# Single changes in a minibinder against an ECF sigma-E factor

The target was the ECF RNA polymerase sigma-E factor from Myxococcota.

Target sequence: MKGAGPSLPSDFELLDRWRADDQDAGNQLFQRHLDSVYQFFESKLGGDEVGDLVQRTFLACVRSRDVFRKQSSFRTYMFAIARNELYSFFRRKVGSPIDFELRSAVDLGTSPSVAAARGQRQVALIEALRSLAVDQQLILELHYWEDFDAGELGEVLGIDRTTARTRLHRARKQLRVELERRGHGSWSEP

Starting minibinder sequence: SIEEQLERIRENVRQLFRRATPSQRRVLEEMKERYEREYRRGEITIAEAEFELKLLLLEMDVQEA

In silico complex, binder last:
């Protein structure tokens, strides 16, 4: 089976098998996406809560209706659920309404993860991302870490493609402003 | 194996290339070669290299926005 090539089952095929009590399919799907979902939560929360939110996300994927499957890939479906779990976590933590277009992960009391960063510039970039409103951090990370285009971003965020494109552009500009504030506004070849 | 891990760096760069401008592609290729050399010398992990390449594309886009 090693070296058999790219004939791996699709994400939705594995999900369908998982829903039909195929535990090996469920483990495959889980392992395929675990690192991405873990990184999604860790970049905003850091620490003990991440594992629970990852588990909650995959359980919700299994339990949700297939209507999302027709309109999106498994990955956009999964990250839409992860986004909802993140919002629910912050709402429980704060105990009051939150405007995620205005509040940052730093404002909401989480610590940065910089484990993969190798220098001051990378640390500053990660810290700048966490200082943006949560929705701006989300759209940048989904686009750059997960390679979602504007249409896919729209599916995850519940907005249309044009709005996603505009918000991505605005998020880039806000990141630039925050990097300038931190003394990292000029880029040169690394 | 080392070559299998280096293929992960190459695959990451190929995916980033699809969204990169020609000038960004040149920078990504130079950094890919640098990270491959660093990995062979044990100076960087694959996760660190993949993360730095994604950060580099983000930084370049931010400067060009």
């Amino acid at each position: 089976m090693k070296g058999a090539g790219p004939s791996l089952p699709s994400d939705f095929e594995l999900l369908d098998r998982w829903r039909a009590d195929d535990q090996d399919a469920g483990n495959q799907l889980f392992q395929r996406h675990l690192d991405s979902v873990y990184q999604f939560f860790e970049s905003k929360l850091g620490g003990d809560e991440v594992g629970d939110l990852v588990q909650r996300t995959f359980l919700a994927c299994v339990r949700s209706r297939d209507v999302f499957r027709k309109q999106s890939s498994f990955r956009t479906y999964m990250f839409a659920i992860a986004r909802n779990e993140l919002y629910s976590f912050f709402r429980r933590k704060v105990g009051s309404p939150i405007d995620f277009e205005l509040r940052s992960a730093v404002d909401l009391g989480t610590s940065p993860s910089v484990a993969a960063a190798r220098g001051q510039r990378q640390v500053a970039l990660i810290e700048a991302l966490r200082s943006l409103a949560v929705d701006q951090q989300l759209i940048l990370e989904l686009h750059y870490w997960e390679d979602f285009d504007a249409g896919e971003l729209g599916e995850v965020l519940g907005i249309d493609r044009t709005t996603a494109r505009t918000r991505l552009h605005r998020a880039r500009k806000q990141l630039r402003v925050e990097l300038e504030r931190r003394g990292h506004g000029s880029w040169s070849e690394p | 194996s080392i070559e299998e891990q280096l293929e992960r760096i190459r695959e990451n760069v190929r995916q980033l290339f699809r969204r990169a401008t020609p000038s960004q592609r040149r920078v990504l290729e130079e950094m890919k070669e640098r990270y491959e050399r660093e990995y062979r010398r044990g100076e960087i992990t694959i996760a660190e290299a993949e993360f730095e390449l994604k950060l580099l594309l983000l930084e370049m886009d931010v400067q060009e926005a």

All structures and binding changes described here were computed predictions, not measurements.

## 1. E to L at position 59

The predicted effect of changing E to L at position 59 was weaker binding. In the binder's third helix, E59 had formed a salt bridge with target R121 and rested against target W187. Leucine touched both, as well as target L125, but could not pair with a charge, and the bridge from binder E52 to target R118 also disappeared. Losing both bridges may have outweighed the added nonpolar contact. The starting design remained the parent.

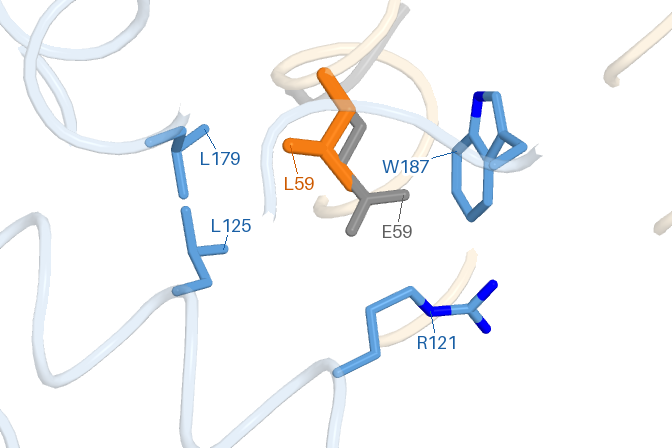
E (gray) to L (orange) at position 59, with target R121, L125, L179 and W187 in blue. Each close-up shows one of several predicted models, with close polar atoms joined by dashes; the description keeps to bonds found in a majority of the models.

## 2. I to E at position 44

Here, I to E at position 44 lowered predicted binding sharply. In the parent, this loop isoleucine lay against target R118. The mutant could not be placed reliably on the target, so its contacts were unknown. Although glutamate can pair with arginine, the site may have needed a nonpolar side chain.

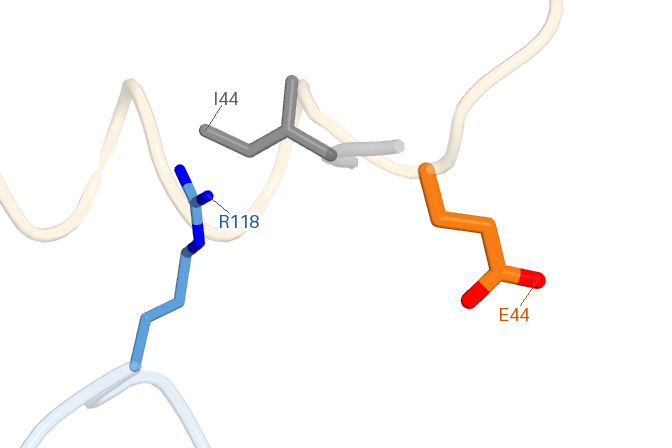
I to E at position 44, superimposed on the parent's pose beside target R118.

## 3. R to Y at position 18

No effect on affinity was expected from R to Y at position 18. Neither residue made a consistent contact with the target from this site in the first helix. Contacts from binder E48 to target R118 and from binder F51 to target I126 lapsed without evident cost, and the parent was retained.

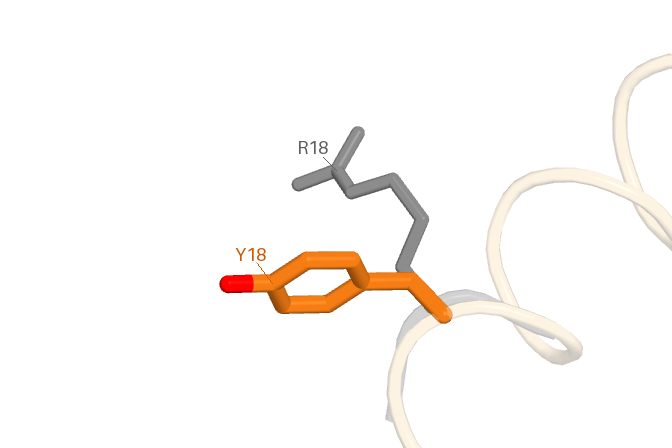
R to Y at position 18, with the parent superimposed on the mutant's pose and no target residue near enough to draw.

## 4. L to V at position 57

With L to V at position 57, the modelled binder appeared to hold the target about as tightly as the parent did. Valine, like leucine, met target Y144 from the third helix, suggesting that a shorter nonpolar side chain sufficed. Binder E48 and F51 again lost their respective contacts with target R118 and I126. The change was not kept.

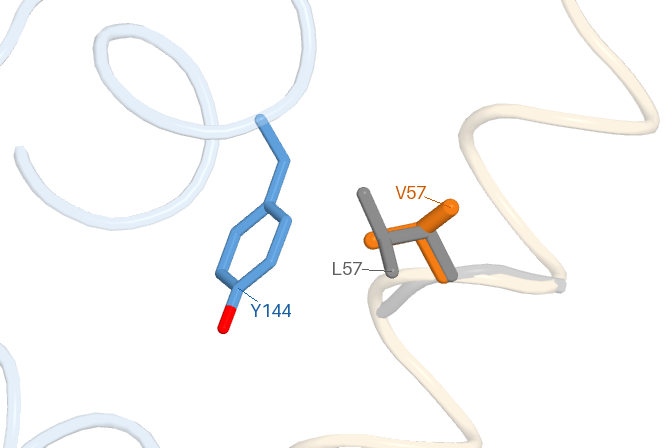
L to V at position 57, beside target Y144.

## 5. L to D at position 55

After L to D at position 55, predicted affinity was far lower. From the third helix, L55 had nestled among target Q122, L125 and W145, whereas the mutant had no dependable bound arrangement. Aspartate probably fitted poorly because burying a charge in such a largely nonpolar patch strips it of water without supplying a counter-charge.

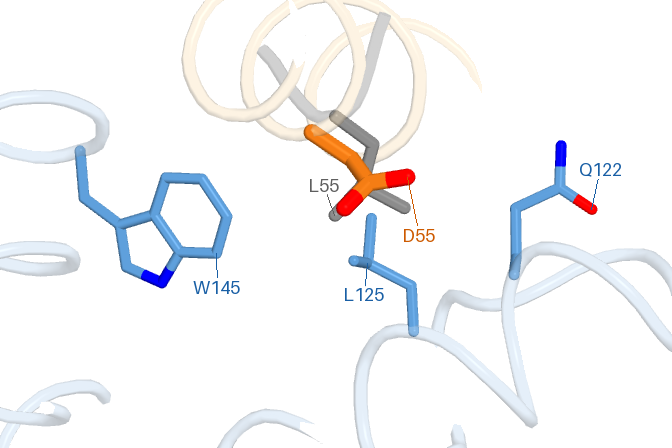
L to D at position 55, superimposed on the parent's pose with target Q122, L125 and W145.

## 6. L to I at position 57

The change modelled in this case was L to I at position 57, and it appeared to leave binding unaffected. Isoleucine preserved the contact with target Y144. Together with the valine mutant, this suggested that the site tolerated several aliphatic shapes. Leucine was retained.

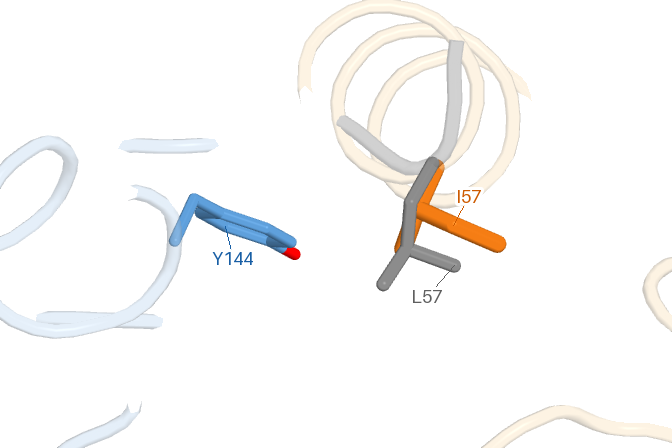
L to I at position 57, beside target Y144.

## 7. E to Q at position 48

The predicted effect of E to Q at position 48 was stronger binding. In the third helix, glutamate had leaned on target R118, while glutamine formed a hydrogen bond to the backbone of target A116. An amide can donate a hydrogen bond where a carboxylate cannot, which plausibly explained the gain, even though binder F51 lost its packing against target W145 and binder E52 its packing against target R118. This mutant became the parent.

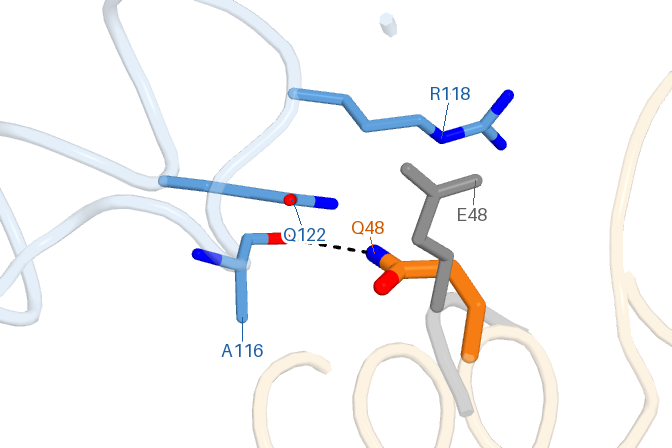
E to Q at position 48, with target A116, R118 and Q122.

## 8. Q to R at position 15

Here, Q to R at position 15 kept computed binding steady. The first-helix glutamine had no persistent partner on the target, and arginine reached target D147 to form a salt bridge. Exposed ion pairs compete with water and often contribute little, as may have happened here. The change was not carried forward.

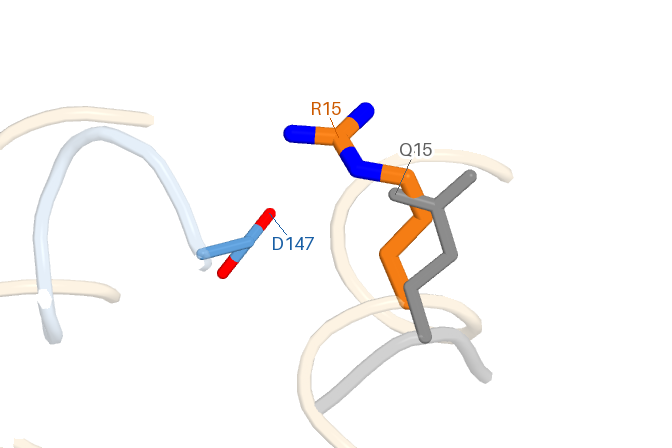
Q to R at position 15, with target D147.

## 9. A to L at position 65

The expected effect on affinity of A to L at position 65 was beneficial. At the binder's C terminus, alanine had used its backbone to form a hydrogen bond with target R176. Leucine instead settled against target W187, and its larger nonpolar surface may have secured the end of the chain. The new parent carried both Q48 and L65.

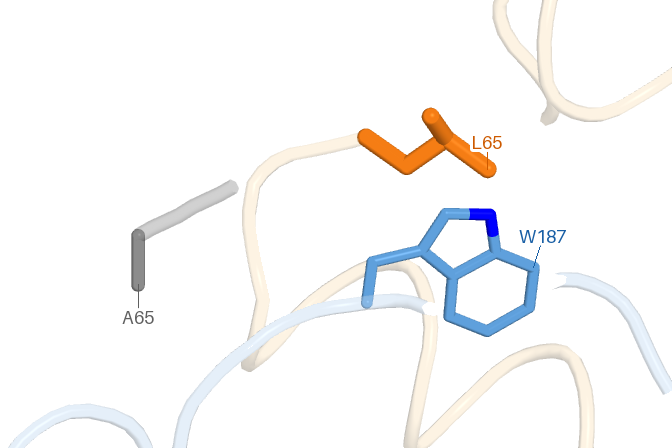
A to L at position 65 near target W187, with the previous binder superimposed on the mutant's pose.

## 10. Q to R at position 15, alongside L65

With Q to R at position 15, the binder was predicted to hold the target about as tightly as its new parent did. Glutamine had only grazed target M1, while arginine lay against target D147 and paired with its charge. The added salt bridge again brought no clear benefit, and glutamine stayed.

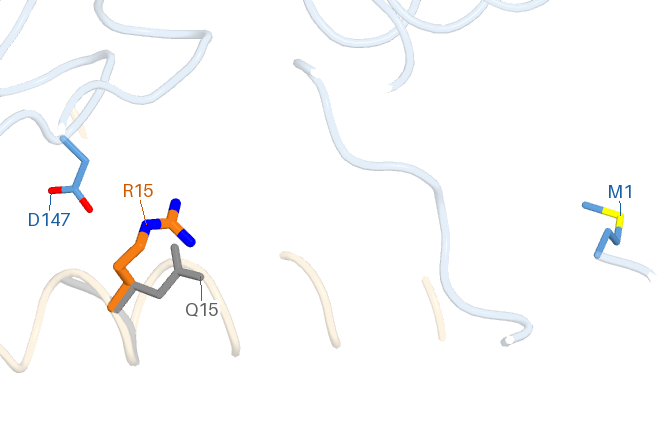
Q to R at position 15, with target M1 and D147.

## 11. K to P at position 54

After K to P at position 54, computed affinity was much higher. The third-helix lysine had rested on target W145 and formed a hydrogen bond to its backbone. Proline gave up that bond but touched both target Y144 and W145. Elsewhere, binder Q48 gained contact with target R118, binder E59 met target L125, and the backbone of binder F51 formed a hydrogen bond to target W145.

Binder V27 and R34 lost their respective contacts with target W187 and P190, while a potentially repulsive approach of binder E30 to target E189 disappeared. Proline usually disrupts helices, but here its compact ring may have suited the aromatic pair and let the helix seat differently. P54 joined Q48 and L65 in the parent.

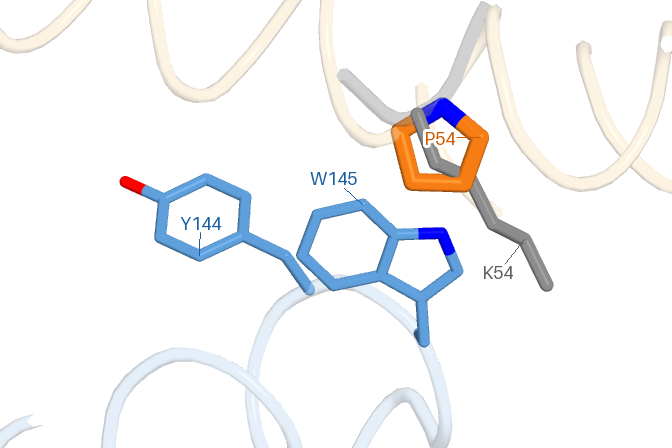
K to P at position 54, with target Y144 and W145.

## 12. E to I at position 59

When E to I at position 59 was modelled, binding appeared unaffected. Isoleucine gave up the salt bridge and packing with target R121, kept target L125 and added target W187. Hydrogen bonds from binder Q48 to target A116 and from binder V62 to target R176 were lost, as was the contact of binder L55 with target I126. Unlike the earlier leucine mutant, this one retained the bridge from binder E52 to target R118, although the different parents prevented a clean comparison. The change was not kept.

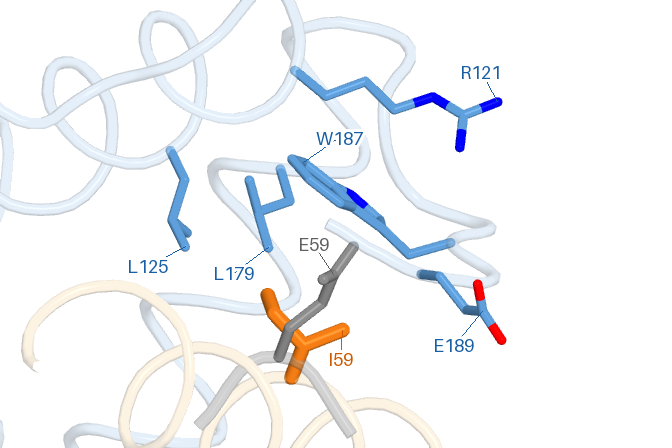
E to I at position 59, with target R121, L125, L179, W187 and E189.

## 13. E to D at position 59

The predicted result of E to D at position 59 was that binding neither strengthened nor weakened. The shorter acid still paired with target R121 and touched target L125, and it added target W187, while binder L55 lost contact with target I126. In this parent, the position seemed to accept either an acid or a nonpolar residue. Glutamate remained.

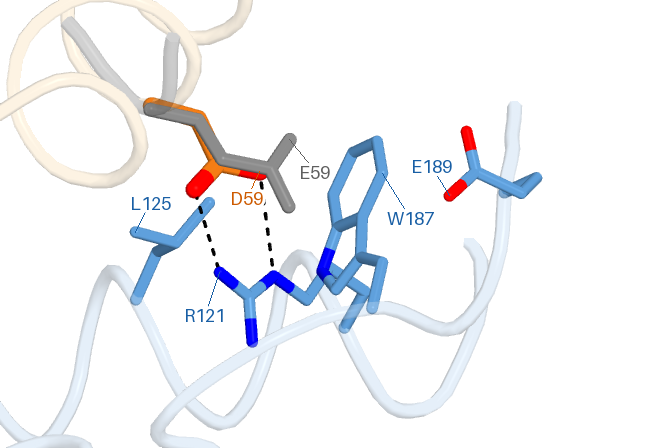
E to D at position 59, with target R121, L125, W187 and E189.

## 14. P to A at position 54

Here, P to A at position 54 lowered predicted binding. Alanine still touched target Y144 and W145, so the local partners did not explain the loss. Binder Q48 lost its packing against target R118, although binder R19 gained a hydrogen bond to target H143. Proline's ring or backbone constraint therefore probably offered something beyond the removal of lysine, and it was retained.

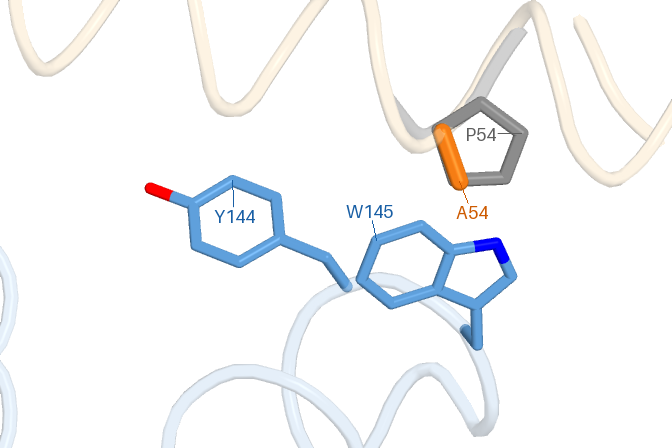
P to A at position 54, with target Y144 and W145.

## 15. E to T at position 52

No effect on affinity was expected from E to T at position 52. This third-helix glutamate had formed a salt bridge with target R118 and a hydrogen bond with target Q122. Threonine kept only the packing against Q122, and binder Q48 lost its hydrogen bond to target A116. These polar contacts seemed dispensable in this parent, which stayed unchanged.

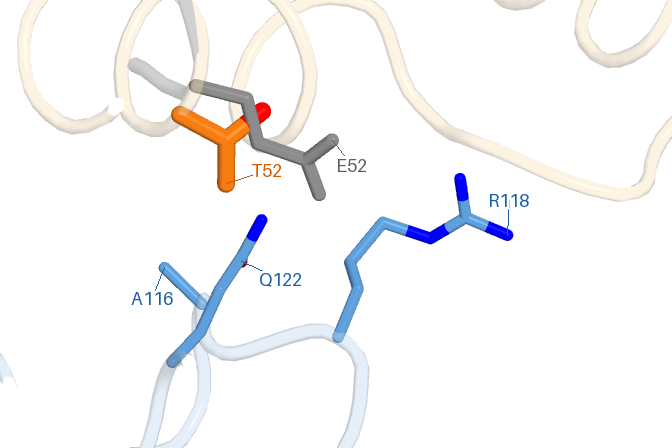
E to T at position 52, with target A116, R118 and Q122.

## 16. Q to N at position 15

With Q to N at position 15, the modelled binder appeared to bind about as tightly as before. Both amides merely brushed target D147, so shortening the side chain presumably removed little. The change was not adopted.

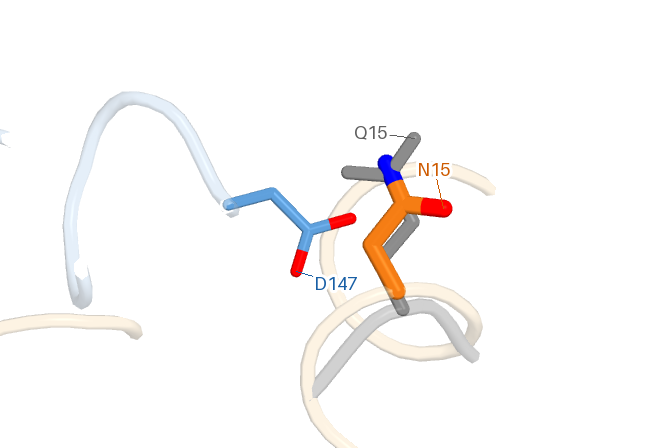
Q to N at position 15, with target D147.

## The final design and what the predictions favored

The best design combined E to Q at position 48, K to P at position 54 and A to L at position 65. It had a confidently modelled interface and was predicted to bind far better than the starting design.

Final sequence: SIEEQLERIRENVRQLFRRATPSQRRVLEEMKERYEREYRRGEITIAQAEFELPLLLLEMDVQEL

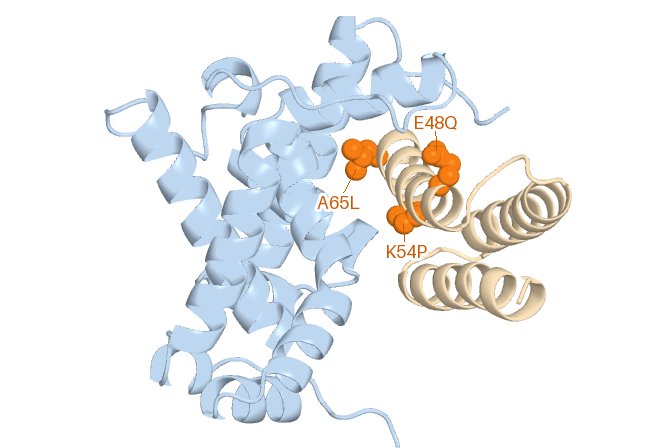
The final complex, with the target in pale blue, the binder in pale orange and the changed side chains Q48, P54 and L65 as orange spheres.

The predictions favored a largely nonpolar face on the binder's third helix, with F51, P54, L55 and L58 covering target L125, I126, Y144 and W145, although F51 and L58 were never varied. Proline was preferred to lysine or alanine at position 54, and a neutral amide to an acid at position 48. Position 65 favored leucine over alanine, and in the final complex it lay against target R172, K173 and R176 rather than W187.

Charged contacts surrounded this face, including untested bridges from binder R19 to target D147 and from binder E38 to target R118. Binder positions 15, 18 and 52 tolerated the changes tried, and position 57 accepted leucine, valine or isoleucine. Position 59 accepted aspartate or isoleucine in the final background, though leucine had been unfavorable in the starting one. Above all, the predictions favored keeping binder I44 and L55 nonpolar and avoiding an acid at either site.